Researcher: A methionine sits just past a short strand near the end of the target, an XRE family transcriptional regulator from Bifidobacterium adolescentis. We begin with a 93-residue minibinder.

Target: MTYGNINDMASARIRAVMAAQNIPVAKVAEVWHQSVDMASRRINGTVELKLSEIDAFASNTGYKPIDFLADRFEIKMPALADVA

Starting binder: SELRVSEEDFRYISRLRRRAARNPSLRDALLALLLMSLALPEGQEILRRLVEAARSGDAERFIRRELRRFRREHPELFRRIMRRVEERKAAAQ

Folding the sequences together gives this model.
């Protein structure tokens, strides 16, 4: 897995966790106290993530903030197929 | 309990999930496989083998073979899992 910078790495990991836990952009926007449009831009990597945004996302998804910046990352798949 | 997969391997699972979304029979089979894997101590190894099958384009054959094995080896659990799959199918309609 190759990333252009640490922000691209973190945003890609956030997107993977969202897919694995079936978290819609609207829920992330709620967590970040942002509009859906603002959250979407950070999720897709258009706007850089703040450390506080990584921290809040991690806290809501069962990860440590450092996991999103570490050399290795594992995606936890509780019951992905159960989500319609 | 939870299953875990690397970032790279998750890409294959995600592609499989997108394909399954367009194929209800495959979707139900994949759901059943994942539920069985969550319920069994060997579930992490089953997931690893699924990823390998997905990488080689053999995921559907692997899933159906594993479901036949589950029905043979864990008939009570398999029946409960399949009932749950049917309930989700009915609820989606």
């Amino acid at each position: 897995m190759t990333y252009g910078n640490i922000n691209d790495m973190a945003s890609a990991r956030i997107r993977a966790v969202m897919a694995a836990q079936n978290i819609p952009v609207a829920k992330v926007a709620e967590v970040w106290h942002q509009s859906v449009d603002m959250a979407s831009r950070r999720i897709n990597g258009t706007v850089e993530l703040k450390l506080s945004e990584i921290d809040a996302f991690a806290s809501n998804t069962g990860y440590k903030p450092i996991d999103f910046l570490a050399d290795r990352f594992e995606i936890k798949m509780p019951a992905l197929a159960d989500v319609a | 309990s939870e299953l875990r997969v690397s970032e790279e391997d998750f890409r294959y699972i995600s592609r499989l999930r997108r394909r399954a979304a367009r194929n209800p029979s495959l979707r139900d089979a994949l759901l059943a496989l994942l539920l069985m894997s969550l319920a069994l101590p060997e579930g992490q190894e089953i997931l690893r083998r699924l990823v390998e099958a997905a990488r080689s384009g053999d995921a559907e054959r692997f899933i159906r073979r594993e479901l036949r094995r589950f029905r043979r080896e864990h008939p009570e659990l398999f029946r409960r899992i399949m009932r749950r799959v049917e309930e989700r199918k009915a609820a989606a309609q």

How do they meet?

Modeller: The structures and binding effects here all come from computation, not measurement. That methionine, the target's Met77, forms a backbone hydrogen bond with binder Leu3, as target Ile75 does with binder Val5. The binder's first helix lies against the target's Arg13, Ala16, Ala19 and Ala20.

Researcher: The first trial combines Leu34Phe and Leu38Ala in the binder's second helix. Leu34 has no lasting target contact, while Leu38 rests on target Ala79. What happens?

Modeller: The pair is predicted to impair binding. Phe34 reaches Ala79, but Ala38 loses it. Binder Ile13 and Arg17 meet target Met77, while Arg17 gives up its hydrogen bond to target Ala19. Shortening residue 38 may cost more than the ring repays, though the swaps aren't separated.

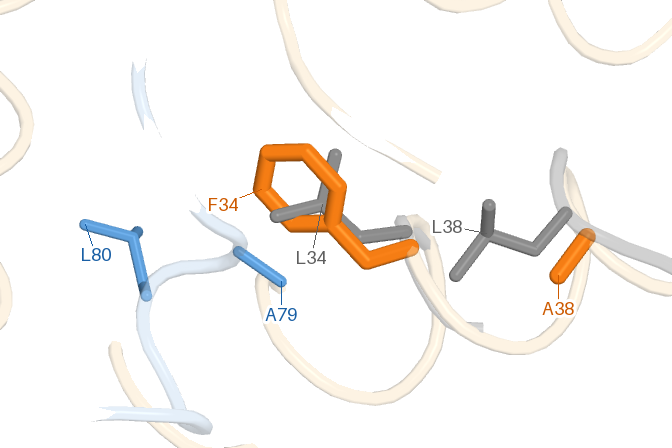
Leu34Phe and Leu38Ala near target Ala79 and Leu80, with the old binder laid onto the new pose, old side chains gray, new ones orange and target residues blue. Throughout, dashed lines are the polar contacts of just the one model drawn; a bond that most other predictions lack is treated as absent in the text.

Researcher: And Arg11Pro, at a first-helix position with no stable target contact?

Modeller: Predicted binding is stronger, making this the best design so far. Pro11 makes no steady contact either, but binder Ile13 now touches target Met77, and binder Arg17 hydrogen bonds to the backbone of target Ala20. Proline restricts the backbone, so it may adjust how the helix sits.

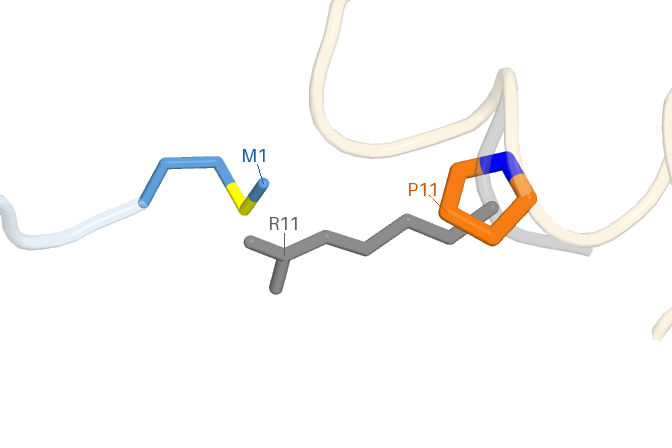
Arg11Pro, shown with target Met1.

Researcher: What about Leu3Ala with Asp9Ala? Leu3 has that backbone bond to target Met77, and Asp9, in the first helix, has no regular partner on the target.

Modeller: This variant is predicted to bind far worse. It cannot be placed reliably on the target, so there are no new contacts to interpret, and this trial alone can't divide the blame.

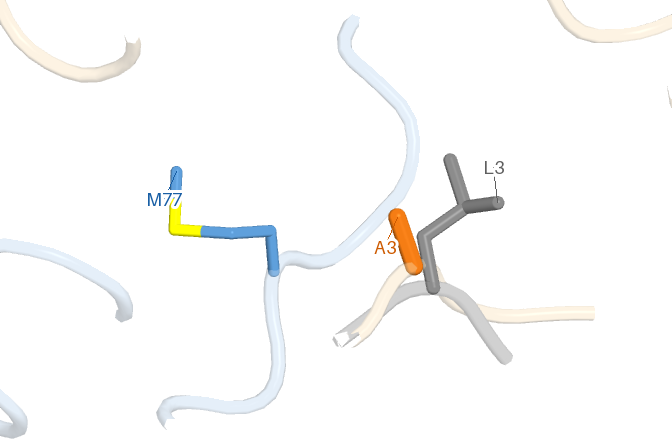
Leu3Ala, shown with target Met77.

Researcher: Binder Glu7 forms a salt bridge with target Arg13, hydrogen bonds to Tyr3 and lies against Phe73. What does Glu7Val do?

Modeller: It is expected to reduce affinity sharply, and no trustworthy pose emerges. Valine is short and uncharged, and can make neither polar side-chain interaction. That suggests the glutamate anchors the start of the helix.

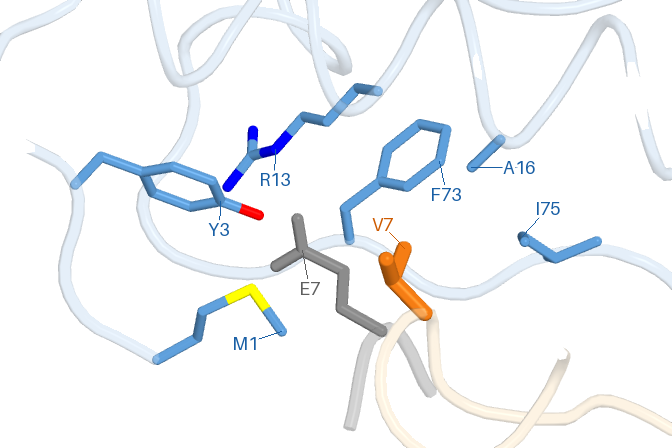
Glu7Val amid target Met1, Tyr3, Arg13, Ala16, Phe73 and Ile75.

Researcher: Next come Ser14Arg in the first helix and Lys89Arg in the fifth. Neither original residue holds a contact with the target.

Modeller: Predicted binding is essentially unchanged, so the swaps aren't kept. Arg14 reaches target Ala19, binder Arg17 adds a hydrogen bond to target Asn22, and Arg89 stays free. Extra contacts need not bring a net gain.

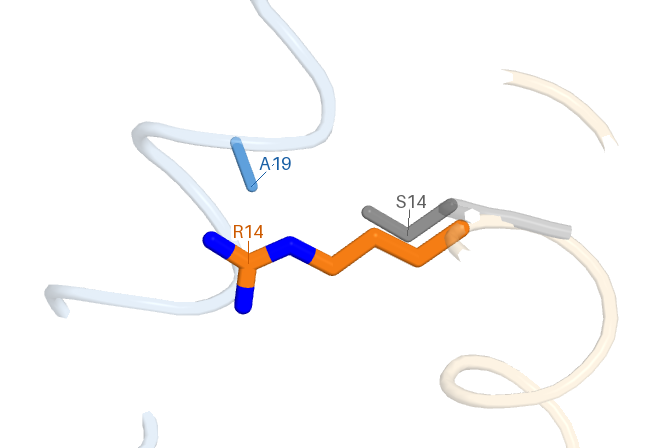
Ser14Arg beside target Ala19.

Researcher: Binder Arg17 hydrogen bonds to the backbone of target Ala19 and Ala20, and leans on Ala20 and Met77. How does Arg17Ile fare?

Modeller: It is predicted to bind worse. Ile17 only grazes Met77. Elsewhere, binder Glu7 gains a backbone bond to target Phe73, and binder Leu34 replaces Arg88 against target Leu80. Arginine's reach and hydrogen bond donors probably suit the exposed carbonyls at the end of the target helix, and isoleucine offers neither.

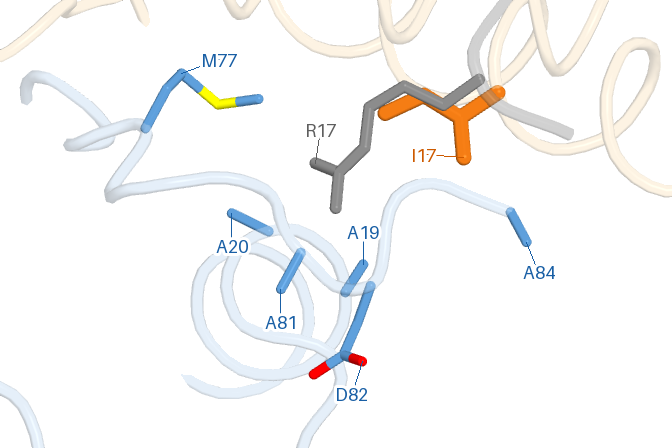
Arg17Ile with target Ala19, Ala20, Met77, Ala81, Asp82 and Ala84.

Researcher: Now Ser6Pro with Leu30Tyr. Ser6, in the binder's strand, brushes target Phe73 and Ile75, while Leu30, in the second helix, has no persistent contact.

Modeller: Together they are expected to enhance affinity, and both join Arg11Pro in the best design so far. Tyr30 hydrogen bonds to target Asp82, and Pro6 lightly touches Phe73 and Glu74. Binder Glu7 gains contact with target Met1 and a backbone bond to Phe73, while losing its close packing against Arg13. Proline may stiffen the junction of strand and helix while tyrosine holds the target's tail, but either swap could account for the gain.

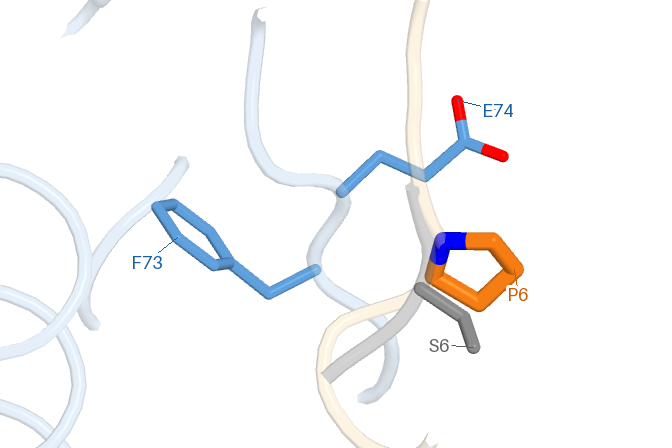
Ser6Pro beside target Phe73 and Glu74.

Researcher: In the fifth helix, binder Arg88 lies against target Leu80 and Val83. What comes of Arg88His?

Modeller: Expected affinity stays about level, and arginine remains. His88 touches target Ala84 instead, so the target's tail seems fairly indifferent to which side chain meets it here.

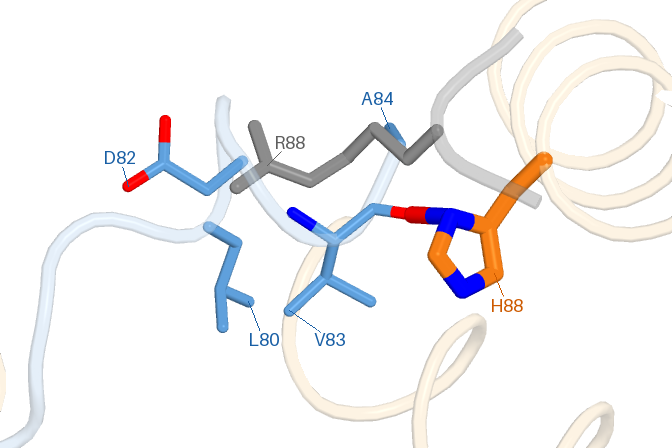
Arg88His near target Leu80, Asp82, Val83 and Ala84.

Researcher: And Arg84Tyr, in the same helix, where the arginine has no sustained target contact?

Modeller: That swap is predicted to impair binding. Tyr84 doesn't engage the target either, so the contacts leave the result unexplained.

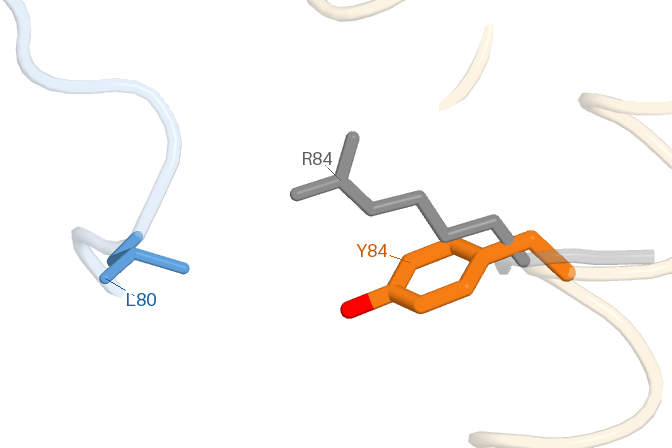
Arg84Tyr, shown with target Leu80.

Researcher: What about Leu3Ala alone? In the best design so far, Leu3 still bonds through its backbone to target Met77.

Modeller: Predicted binding is much weaker. Ala3 keeps that bond, so the contacts don't reveal the cause. Leucine may help hold this segment in an extended shape. This swap could also have sufficed for the earlier loss alongside Asp9Ala.

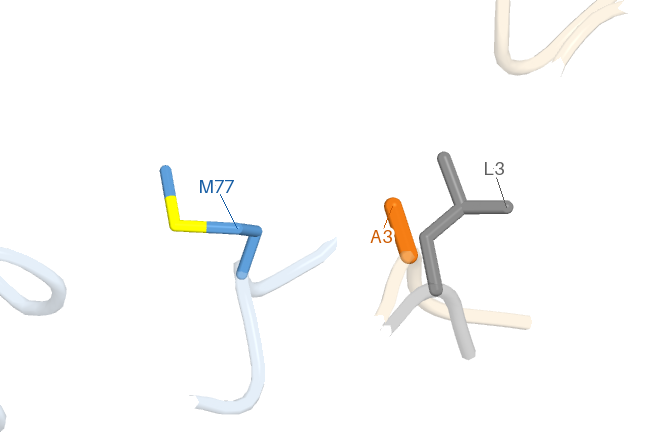
Leu3Ala on its own, beside target Met77.

Researcher: Binder Tyr30 hydrogen bonds to target Asp82. What does Tyr30Lys give?

Modeller: The lysine variant is predicted to bind worse, even though Lys30 forms a salt bridge with Asp82. An exposed charge pair competes with water and restrains a flexible side chain, so it may be worth less than tyrosine's rigid ring and hydroxyl.

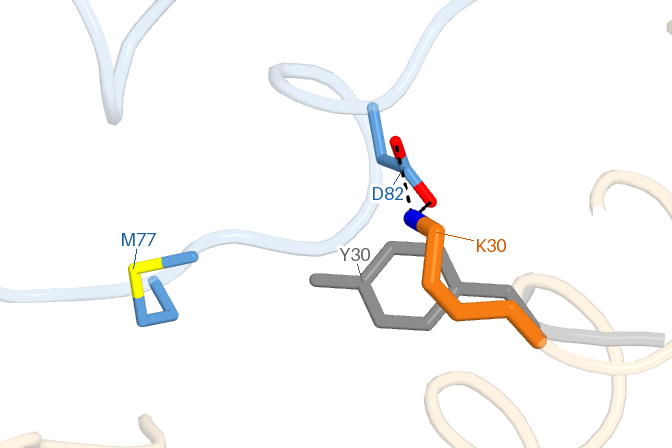
Tyr30Lys with target Met77 and Asp82.

Researcher: Take Glu2Asp with Arg4Asn. Binder Glu2 rests against target Lys76, while Arg4 lies along Glu74 and Lys76, close to the lysine's like charge.

Modeller: The combination is expected to reduce affinity. Asp2 loses its hold on the target, and Asn4 touches only Glu74. The charge repulsion is gone, but both shorter side chains leave Lys76, suggesting that length matters along this strand.

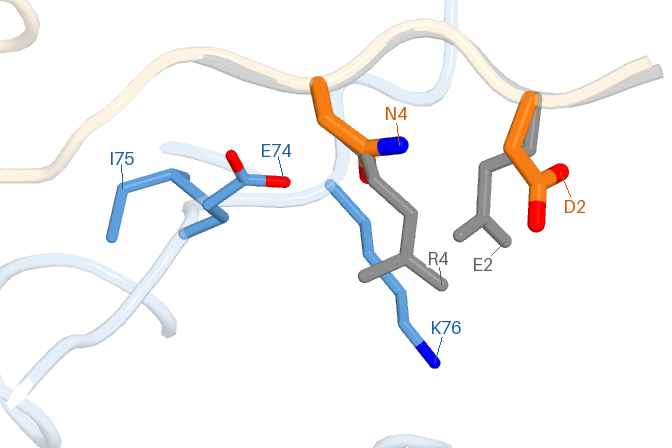
Arg4Asn and Glu2Asp along target Glu74, Ile75 and Lys76.

Researcher: Another trial pairs Glu2Asp with Glu8Met. Glu2 contacts target Lys76, and Glu8, in the first helix, just skims target Met1.

Modeller: Here predicted binding is far weaker, with no dependable placement of the binder. Glu2Asp is common to this trial and the previous one, which makes it suspect, but it is never tried alone and Glu8Met may contribute.

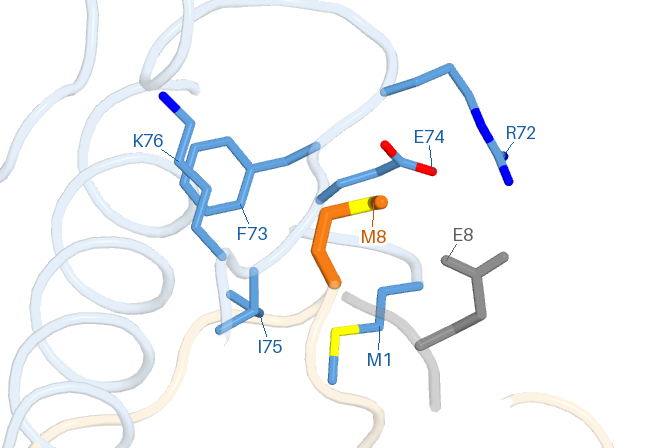
Glu8Met, with the variant laid onto the earlier design's pose, near target Met1 and the stretch from Arg72 to Lys76.

Researcher: How about Glu2Met with Leu38His? Glu2 sits against target Lys76, and Leu38 against target Ala79.

Modeller: These swaps are predicted to improve binding, and both enter the best design so far. Met2 keeps the Lys76 contact. His38 touches target Pro78 and Ala79 and hydrogen bonds to the backbone of Met77. Binder Glu7 regains its packing against target Arg13, while binder Arg17 loses its bond to target Ala20. Histidine plausibly offers both a flat surface and a polar partner for the loop, and methionine can lie along lysine's hydrocarbon stem, though their shares are unknown.

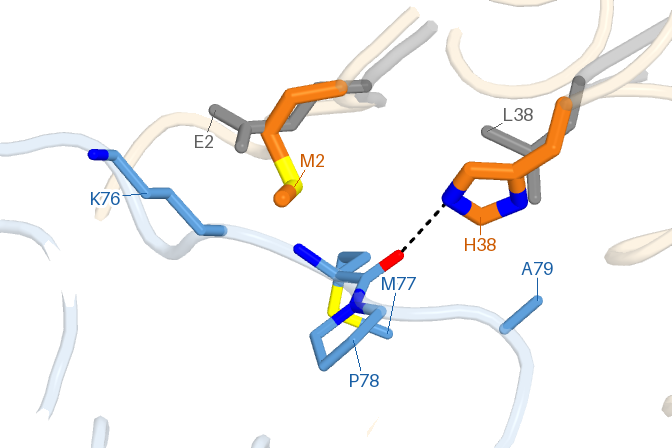
Leu38His and Glu2Met with target Lys76, Met77, Pro78 and Ala79.

Researcher: Binder Leu31, in the second helix, makes only glancing contact with target Ala79 and Val83. What of Leu31Val?

Modeller: Predicted binding hardly moves, so leucine stays. Val31 brushes target Leu80 instead, apparently trading one marginal contact for another.

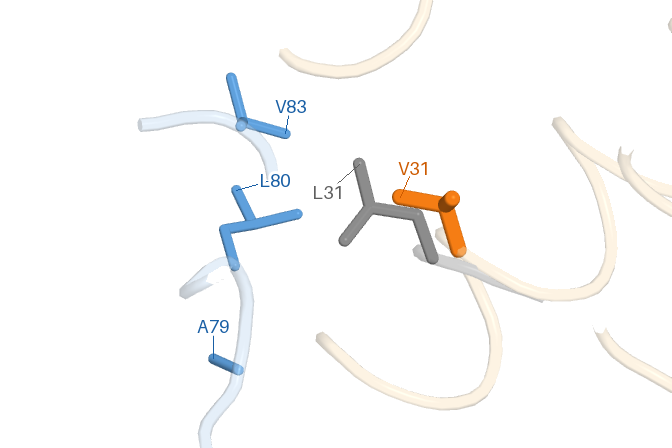
Leu31Val near target Ala79, Leu80 and Val83.

Researcher: And Arg88Val? At this stage, binder Arg88 only just reaches target Leu80.

Modeller: It is predicted to bind about as well, and isn't adopted. Val88 has no lasting target contact. Together with the histidine result, that suggests this position contributes little.

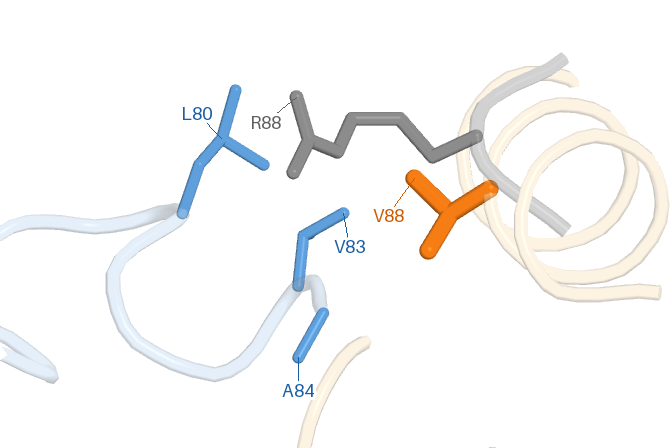
Arg88Val near target Leu80, Val83 and Ala84.

Researcher: Consider Val5Tyr with Tyr30Glu. Binder Val5 has its backbone bond to target Ile75 and touches Met77, while Tyr30 now only grazes Met77.

Modeller: The pair is expected to reduce affinity. Tyr5 keeps the backbone bond and contacts both Ile75 and Met77, while Glu30 finds no partner. Binder Leu34 gains target Met77, but binder Phe10 loses Ala20 and Met77, and binder Glu7 loses Met1. The bulky ring may crowd Phe10, or glutamate may be unwelcome near target Asp82. The trial can't distinguish these.

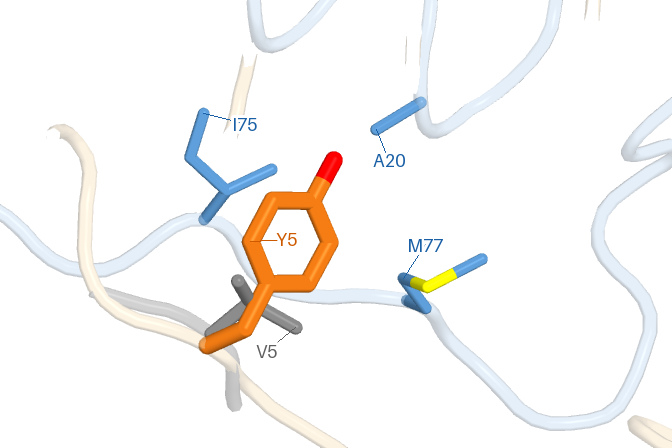
Val5Tyr with target Ala20, Ile75 and Met77.

Researcher: Which design comes out best overall?

Modeller: The one carrying Glu2Met, Ser6Pro, Arg11Pro, Leu30Tyr and Leu38His. It is predicted to bind far better than the starting design, and its interface is modelled with confidence.

Final binder: SMLRVPEEDFPYISRLRRRAARNPSLRDAYLALLLMSHALPEGQEILRRLVEAARSGDAERFIRRELRRFRREHPELFRRIMRRVEERKAAAQ

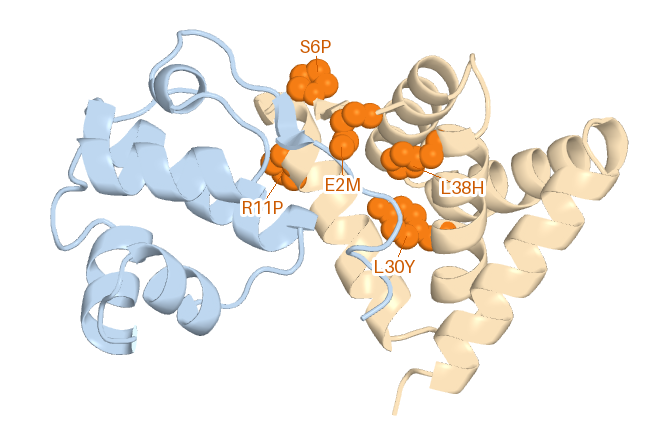
The whole final complex, with the target pale blue, the binder pale orange and side chains that differ from the start as orange spheres.

Researcher: So what does this target want from a binder?

Modeller: The predictions favor backbone pairing with target Ile75 and Met77, through leucine at binder position 3 and a compact valine at 5, with long side chains at 2 and 4 lying over target Lys76 and Glu74. In the first helix, they favor Glu7 to meet target Arg13 and Tyr3, and Arg17 to reach the backbone of target Ala19. Binder Phe10, never swapped, covers the hydrophobic patch of target Ala16, Ala19, Ala20, Ile75 and Met77.

Proline is favored at binder position 11. So are Pro6, Tyr30 and His38, the last against the target loop from Met77 to Ala79, although each arrives with a companion swap. Positions 31 and 88 tolerate the changes tried.

The predictions argue against alanine at 3, aliphatic replacements at 7 or 17, lysine at 30 and tyrosine at 84. Less certainly, they discourage shortening residues 2, 4 or 38, enlarging residue 5, or placing an acid at 30.